# Nanobody edits against a helix-turn-helix type 11 domain

The target was a helix-turn-helix type 11 domain-containing protein from Gammaproteobacteria.

Target sequence: MNISSDAKKKFDIIHVLSRTKKPTLQYISNETGIPESTLKRQIANLRNEYGMSISFVRDDDAEGKGRLGFYILHDWGIIDRTEFMQHYLKIDGYIR

Starting nanobody, numbered sequentially like the target: QVQLVESGGGLVQPGGSLRLSCAASGFTLSDYGISWVRQAPGEGFEWVSSIFPDGLVVDGDSAKGRFTTSRDDAKNTLYLQMSNLQPEDTGVYYCATTQLIRGRPGYGSWGQGTQVTVSS

Computed backbone of the complex, before any changes:
Amino acid sequence: MNISSDAKKKFDIIHVLSRTKKPTLQYISNETGIPESTLKRQIANLRNEYGMSISFVRDDDAEGKGRLGFYILHDWGIIDRTEFMQHYLKIDGYIR
Amino acid sequence: QVQLVESGGGLVQPGGSLRLSCAASGFTLSDYGISWVRQAPGEGFEWVSSIFPDGLVVDGDSAKGRFTTSRDDAKNTLYLQMSNLQPEDTGVYYCATTQLIRGRPGYGSWGQGTQVTVSS
């Protein structure tokens, strides 16, 4: 199935948020290959376009810098989590 | 150091049951998505099921109605309860962390696998 590059970025971000407890922006960037500035934009778009509730929780134990923290996906908005993950993981089963 | 160790495989007759275990060390299983995958002789890997940090389980076609995935957080151990096993279920079963590799779905850390053989 051929999807746009923009849609793929959104789906990869959702996947990482769904299967990782307390992922940092850097972790998401490393997993998806998406630069951090683009990730922030895409996460904003997930909120605005898909109705997703995604929080950023700062970790002020270290110096209080904005990159020290993690994301939580609370509400999937218009996306059904079970159906999304089943389709996403089935694609994985055709790779080697 | 991160380590996953599968166990519980063996030889069973068709229609039989097995419970596979995947013990994790060096990391907390419930922080990550973990998958069961299997490989039949001479074939590629097949996704069997996955469990996510909040406990959601999603099953592949081969697992629906026959296999149950669960996690014991106190033991840091993943289980696959298999029932009504058939010869087509024969293969090496692995547990693996579910990841992306530069935006490509894949598996990160792997165990050594445990052999399941279903034959008369």
């Amino acid at each position: 199935m051929n999807i746009s590059s923009d849609a793929k970025k959104k789906f990869d971000i959702i996947h990482v948020l769904s299967r990782t407890k307390k992922p940092t922006l850097q972790y998401i960037s490393n997993e998806t290959g998406i630069p951090e500035s683009t990730l922030k934009r895409q996460i904003a778009n997930l909120r605005n376009e898909y109705g997703m509730s995604i929080s950023f929780v700062r970790d002020d134990d270290a110096e209080g810098k904005g990159r020290l923290g993690f994301y939580i996906l609370h509400d999937w908005g218009i996306i059904d989590r079970t159906e999304f993950m089943q389709h996403y993981l089935k694609i994985d089963g055709y790779i080697r | 150091q991160v380590q996953l160790v599968e166990s519980g495989g063996g030889l069973v007759q068709p229609g039989g049951s097995l419970r596979l275990s995947c013990a994790a060390s060096g990391f907390t299983l419930s922080d990550y998505g973990i998958s069961w995958v299997r490989q039949a002789p001479g074939e590629g890997f097949e996704w069997v099921s996955s469990i996510f940090p909040d406990g959601l389980v999603v099953d592949g076609d081969s697992a629906k109605g026959r296999f149950t995935t669960s996690r014991d957080d106190a033991k840091n151990t993943l289980y696959l309860q298999m029932s009504n096993l058939q010869p087509e279920d024969t293969g090496v079963y692995y547990c693996a962390t579910t990841q992306l590799i530069r935006g490509r779905p894949g598996y990160g850390s792997w165990g050594q696998g445990t052999q399941v053989t279903v034959s008369s």

All structures and binding effects described here were computed, not measured.

## CDR1 and CDR2 around target R19, K21 and R81

Round 1 combined Y32Q in the binder's CDR1 with S50G in CDR2. Y32 had grazed target R19 and Y27, and S50 had just reached target L89. Predicted binding was weaker, and the starting design remained the current lead. The variant could not be placed reliably on the target. Such light contacts explained little, although either residue may have supported the shape of its loop.

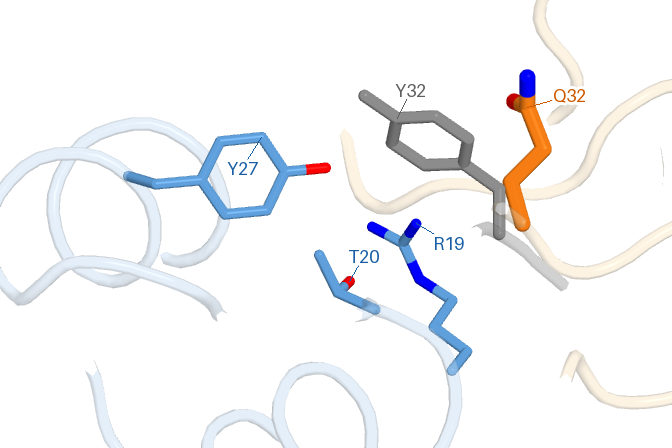
Y32Q near target R19, T20 and Y27, with the old side chain in gray, the new one in orange and target residues in blue. Each close-up shows one of several predicted models, with close polar atoms joined by dashes; a bond that most other predictions lack is treated as absent in the text.

Round 2 made D31L and D54Y. Binder D31 had met target K21 through a salt bridge, side-chain packing and a backbone hydrogen bond, while D54 had formed a salt bridge with target R81. The pair was predicted to be harmful and was dropped. No dependable complex emerged, plausibly because two positive target residues had lost their acidic partners at once.

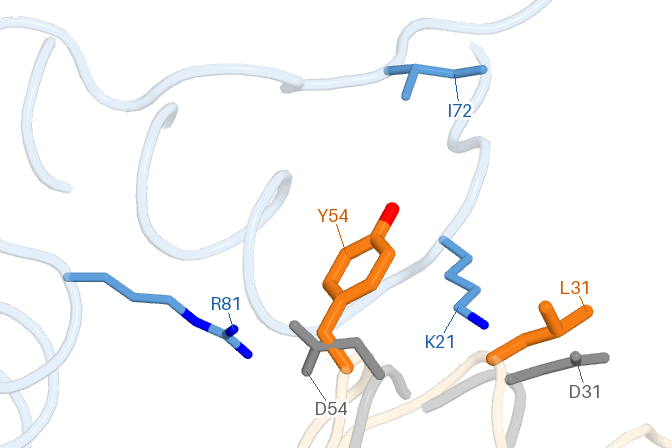
D31L and D54Y with target K21, I72 and R81.

In round 3, F52R replaced a CDR2 ring that lay against target R19, M85 and L89. The result was a large predicted loss, with no well-defined binding arrangement. Arginine probably suited this site poorly, bringing positive charge next to R19 and onto a hydrophobic patch.

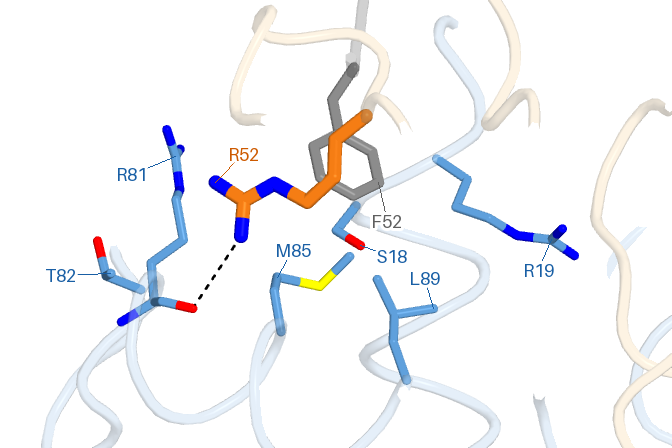
F52R among target S18, R19, R81, T82, M85 and L89.

Round 4 introduced L56F in CDR2, where the leucine had rested against target R81. The modelled interaction got stronger, and this variant became the current lead. F56 touched the same arginine, and its flat ring may have covered that side chain better. The predicted gain came even though binder L100 and G103 lost their contacts with target E31.

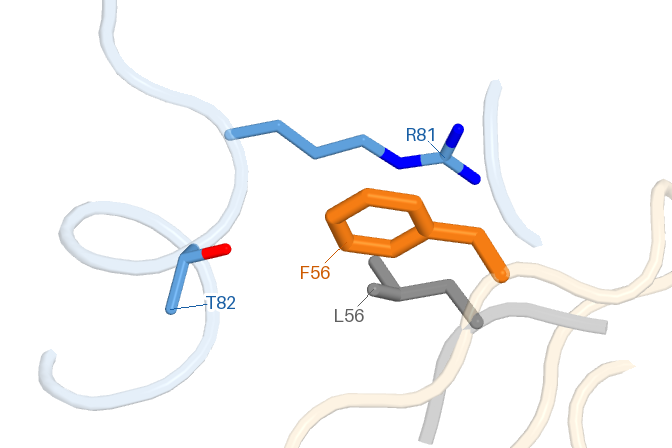
L56F beside target R81 and T82.

## CDR2 and CDR3 along the target helices

Round 5 paired V58H in CDR2 with L100Y in CDR3. V58 had contacted target M85 and Q86, and L100 had lain against target D12, T32 and Y88. Predicted binding was greatly reduced, so neither edit was kept. The variant's position was uncertain. Both edits put larger, more polar rings in place of aliphatic side chains, and either could have fitted badly.

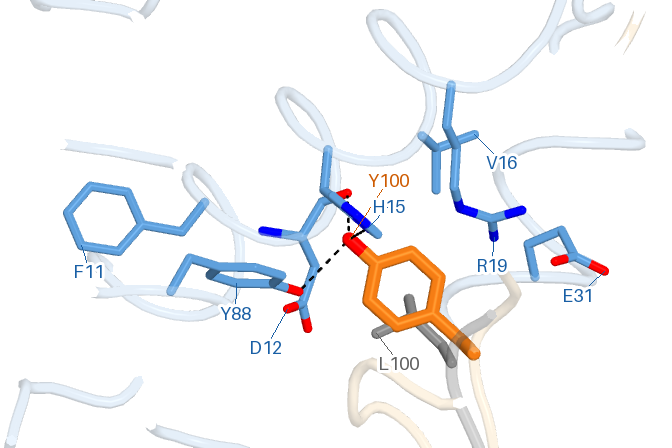
L100Y with target F11, D12, H15, V16, R19, E31 and Y88.

Round 6 tested P53N alone, at a CDR2 proline that sat against target R19 and T20. This edit was predicted to be very harmful and left no credible model of the complex. Proline restricts the backbone as well as offering a nonpolar surface, so it may have held the neighbouring F52 and D54 in position.

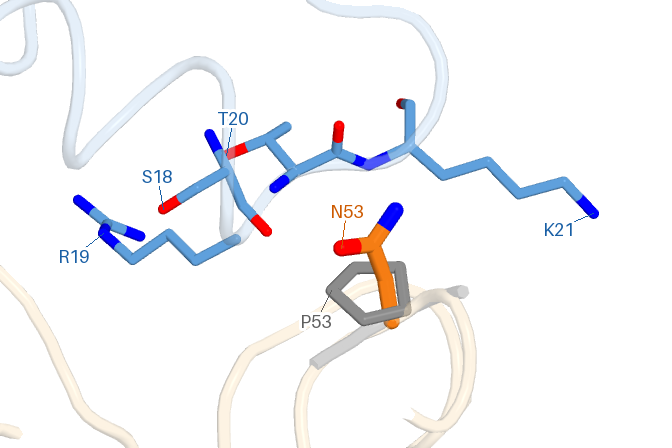
P53N next to target S18, R19, T20 and K21.

The edits in round 7 were D54N and G106D. D54 had been paired with target R81, whereas G106 in CDR3 had no persistent target contact. Predicted binding was much weaker, and no arrangement could be trusted. Asparagine retains the size of aspartate without its charge, which suggested a role for the salt bridge, but replacing the glycine could also have strained CDR3.

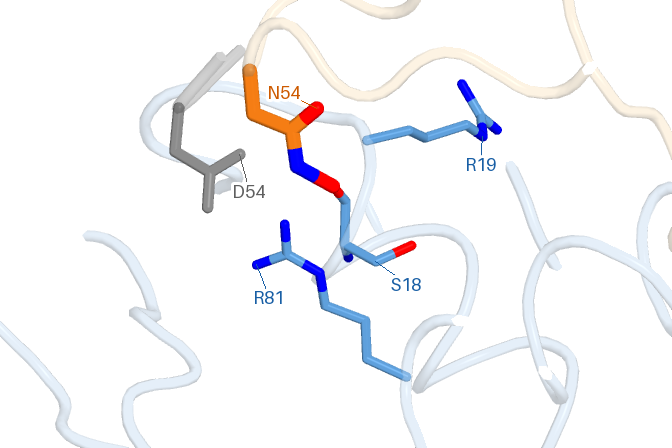
D54N with target S18, R19 and R81.

Round 8 made S50A and F52L in CDR2. S50 had brushed target L89, and F52 had covered target R19 and M85. Predicted binding was essentially unchanged, and the current lead was retained. A50 and L52 preserved those contacts. Elsewhere, binder T98 reached target L89 and binder Y107 engaged L89 and I91, while framework F45 left target R96. In this combination, a nonpolar side chain at 52 appeared sufficient without an aromatic ring.

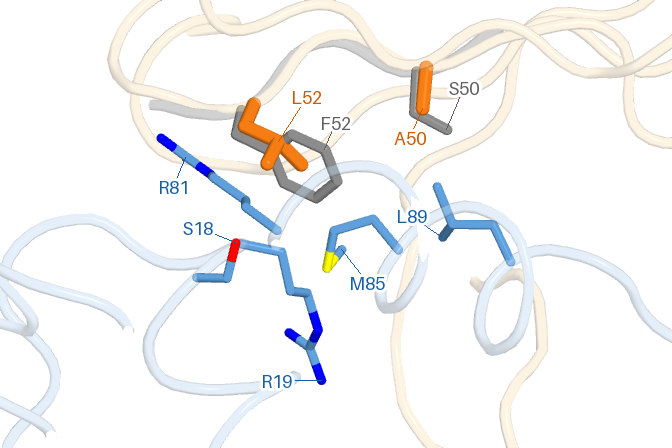
F52L and S50A with target S18, R19, R81, M85 and L89.

Round 9 applied D54W and G106V to the binder's partner for target R81 and the CDR3 glycine that lacked a steady contact. The modelled interaction got far weaker, and the variant had no settled placement. Tryptophan added bulk and could not form the salt bridge, while valine would have restricted the backbone at 106. Their effects could not be separated.

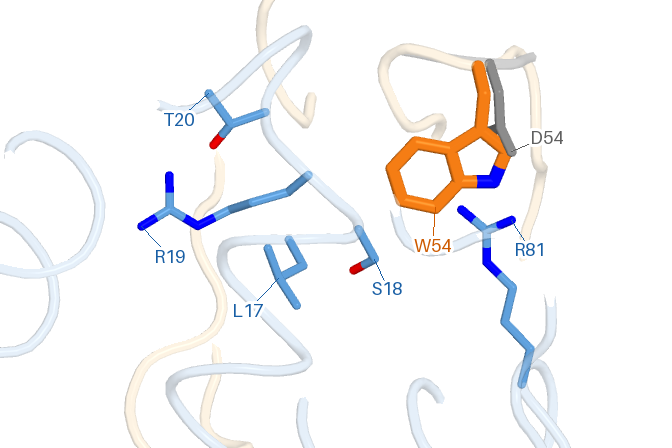
D54W, with the variant laid onto the earlier design's pose, near target L17, S18, R19, T20 and R81.

In round 10, V58E changed the CDR2 valine that leaned on target M85 and Q86. A large predicted loss followed, and the complex could not be modelled reliably. Pressing a carboxylate against methionine would probably have cost it water contacts without supplying a charged partner. The earlier V58H result was also consistent with a preference for a compact nonpolar residue here.

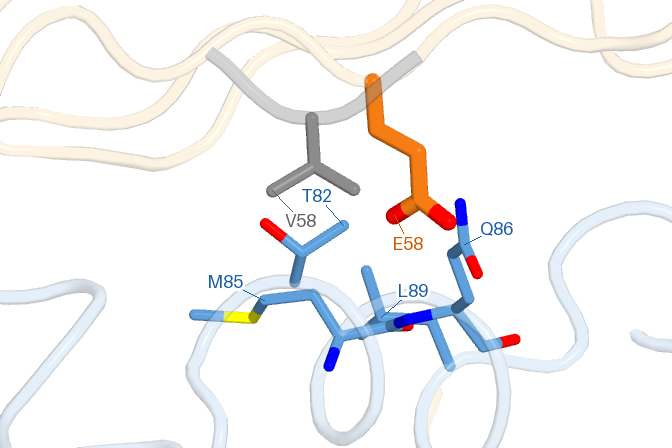
V58E facing target T82, M85, Q86 and L89.

Round 11 combined F52Y and F56I. The two binder rings had contacted target R19 and M85, and target R81, respectively. Predicted binding was sharply reduced, with no convincing placement on the target. The added hydroxyl at 52 may have been hard to accommodate, and isoleucine at 56 lacked a flat face for the arginine. Either or both could have been responsible.

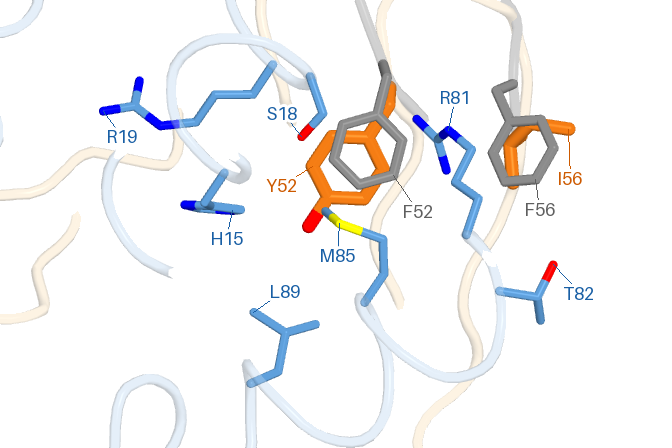
F52Y and F56I with target H15, S18, R19, R81, T82, M85 and L89.

Round 12 made the single edit D54L at the aspartate bridging to target R81. It was predicted to be strongly harmful, and the binding arrangement became uncertain. Leucine is roughly similar in shape but nonpolar. With no accompanying edit, this was the clearest evidence that D54 mattered, probably through its charge pairing.

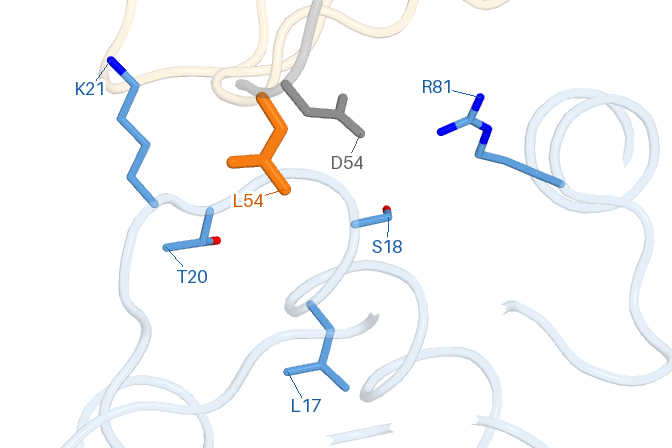
D54L near target L17, S18, T20, K21 and R81.

Round 13 joined F56I to R104Y in CDR3. F56 had lain against target R81, and R104 had only skimmed target D92. Predicted binding was weaker, and the current lead stood. I56 still touched R81 and Y104 contacted target K8, but binder F45 lost target R96. The result fitted a preference for a ring at 56, without isolating it. Because this variant still formed a defined complex, F56I alone seemed unlikely to explain the larger predicted loss in round 11.

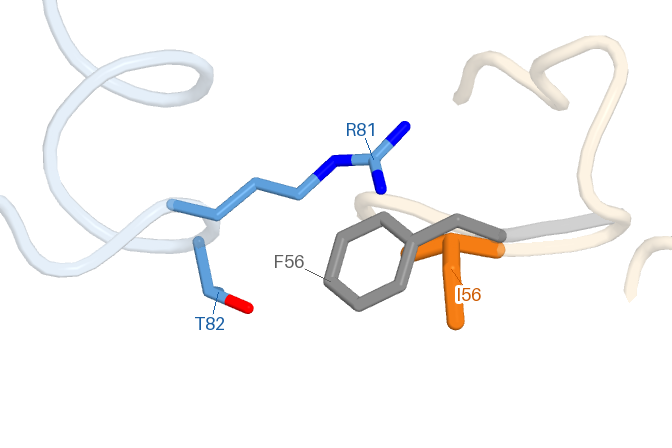
F56I beside target R81 and T82.

## CDR1, CDR3 and the surface around target L89

Round 14 made D31E and G103I. Binder D31 had rested against target K21 and shared a backbone hydrogen bond with it, while the backbone of G103 had hydrogen-bonded to target K8. Predicted binding was improved, and both edits entered the current lead. Binder E31 preserved the K21 contacts, whereas I103 had no lasting target contact.

The binder also shifted: its F52 reached target S18, Q99 reached R19, and R102 reached Y88. Binder F45 lost target R96, and T98 lost its hydrogen bond to target R19. The predicted gain may have come from this repositioning, but it could not be assigned to one edit.

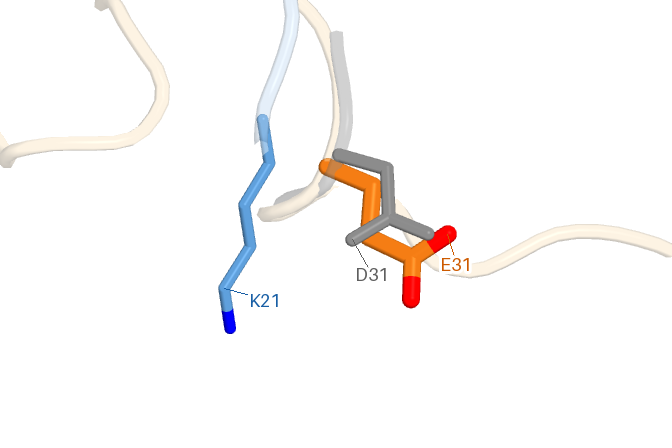
Binder D31E next to target K21.

Round 15 introduced G33Y in CDR1 and I101Y in CDR3. G33 had made a backbone hydrogen bond with target R19, and I101 had lightly touched target L89 and I95. The modelled interaction got much weaker, and both edits were discarded.

Y33 lay against target H15 and R19 without the backbone bond. Y101 contacted target D12, H15 and Y88, with a hydrogen bond to H15. Meanwhile, binder E31 lost target K21 and P53 lost target T20. The added bulk probably displaced the binder from the R19–K21 segment, and the new contacts apparently did not compensate.

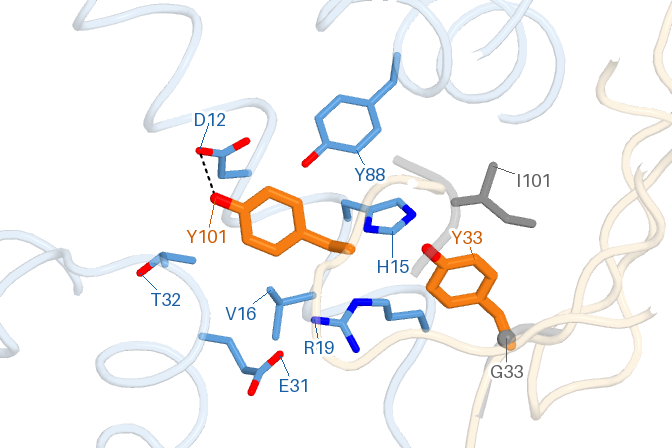
I101Y and G33Y, with the old binder laid onto the new pose, near target D12, H15, V16, R19, E31, T32 and Y88.

Round 16 combined D59R in CDR2 with R102K in CDR3. The backbone of D59 had hydrogen-bonded to target Q86, and R102 had rested on target Y88 and L89. The outcome was a large predicted gain, and the variant became the current lead.

R59 kept the backbone bond, while K102 kept both contacts and added a salt bridge to target D92. Binder V37 reached target I95 and P53 reached target K21, although V58 lost target Q86. The new salt bridge was a plausible contributor, but the charge reversal at 59 was not tested separately.

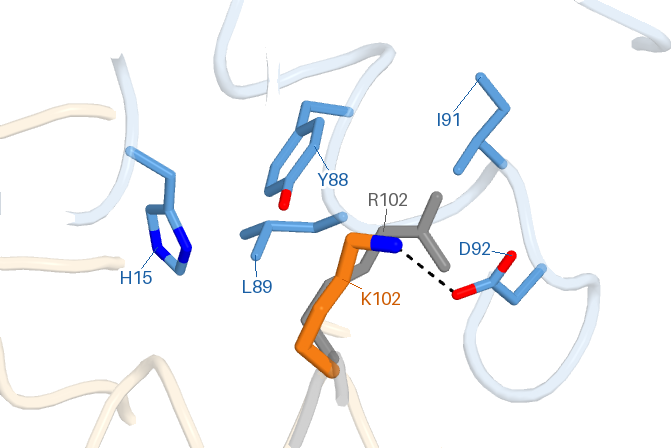
R102K with target H15, Y88, L89, I91 and D92.

In round 17, Y32P replaced the CDR1 tyrosine that made glancing contact with target R19 and Y27. Predicted binding was far weaker. P32 still grazed R19, but binder E31 and P53 no longer lay against target K21. Together with round 1, this suggested that Y32 supported the loop more than its sparse contacts implied. Proline may also have distorted the backbone between E31 and G33.

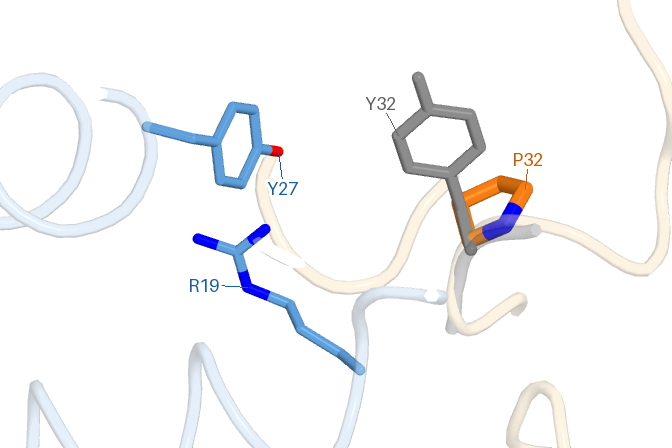
Y32P near target R19 and Y27.

## Contacts with target R81, L89 and I95

Round 18 made two conservative edits, D54E and I101V. D54 had formed the salt bridge with target R81, and I101 now sat against target L89 and I95. The pair was predicted to be very harmful and yielded no reliable complex. Glutamate retained the charge, so its extra length may have spoiled the geometry. Alternatively, the shorter valine may have left the hydrophobic contact underfilled.

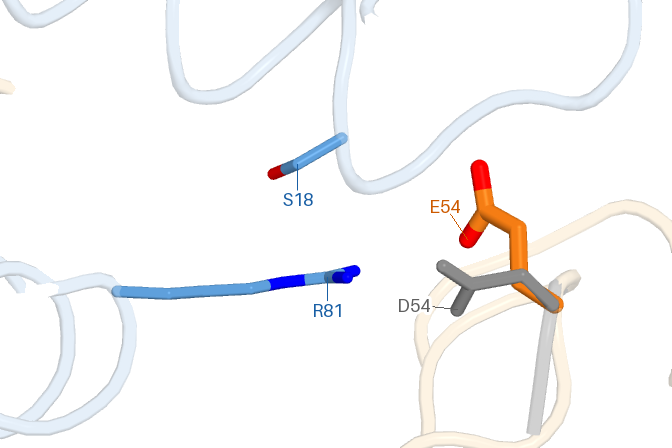
D54E, with the variant laid onto the earlier design's pose, near target S18 and R81.

Round 19 paired F56L with I101F, changing the binder residues that contacted target R81 and target L89 and I95, respectively. Predicted binding was greatly reduced, and the variant's placement was unresolved. Leucine at 56 reversed the predicted gain of round 4 but had been tolerated in the starting design. A poor fit of the larger ring at 101 may therefore have contributed.

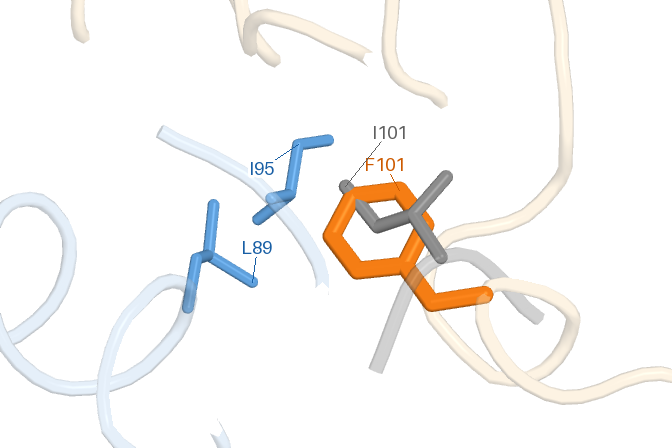
I101F, with the variant laid onto the earlier design's pose, beside target L89 and I95.

## What the predictions favor against this target

The best design came from round 16 and carried D31E, L56F, D59R, R102K and G103I. Its interface was modelled with confidence, and its predicted binding was far stronger than that of the starting design.

Final sequence: QVQLVESGGGLVQPGGSLRLSCAASGFTLSEYGISWVRQAPGEGFEWVSSIFPDGFVVRGDSAKGRFTTSRDDAKNTLYLQMSNLQPEDTGVYYCATTQLIKIRPGYGSWGQGTQVTVSS

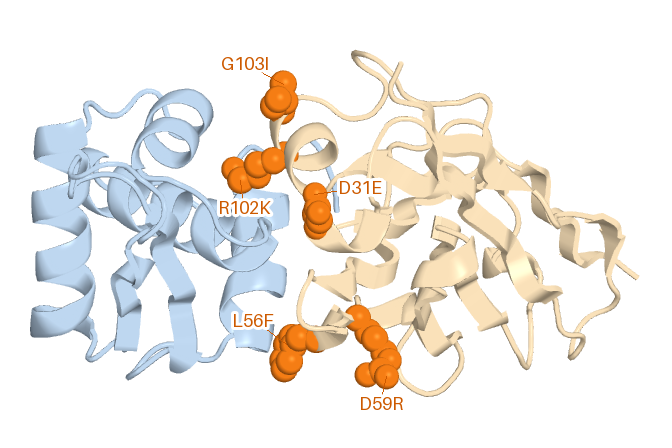
The whole final complex, with the target in pale blue, the binder in pale orange and side chains that differ from the start as orange spheres.

At target R19–K21, the predictions favored backbone hydrogen bonds from an acidic binder residue at 31 and glycine at 33, supported by Y32 and P53. Target R81 was best served by aspartate at binder 54 and phenylalanine at 56. Around target M85, the preferred binder residues were nonpolar: phenylalanine or leucine at 52 and valine at 58.

In CDR3, the favored design placed isoleucine at 101 against target L89 and I95, and lysine at 102 across Y88 and L89 toward D92. K102 and R59 were supported only as a pair, as were E31 and I103. The binder's framework completed the modelled interface, with V37, F45 and W47 against target I95 and E43 and E46 forming salt bridges with target R96, although these positions were never edited.

The predictions argued against charged residues at binder 52 or 58, replacing P53 or D54, and proline at 32. They also disfavored bulky rings at 33, 100 and 101, though only in paired edits. Extra contacts did not bring a predicted gain when they came at the expense of the hold on target R19–K21.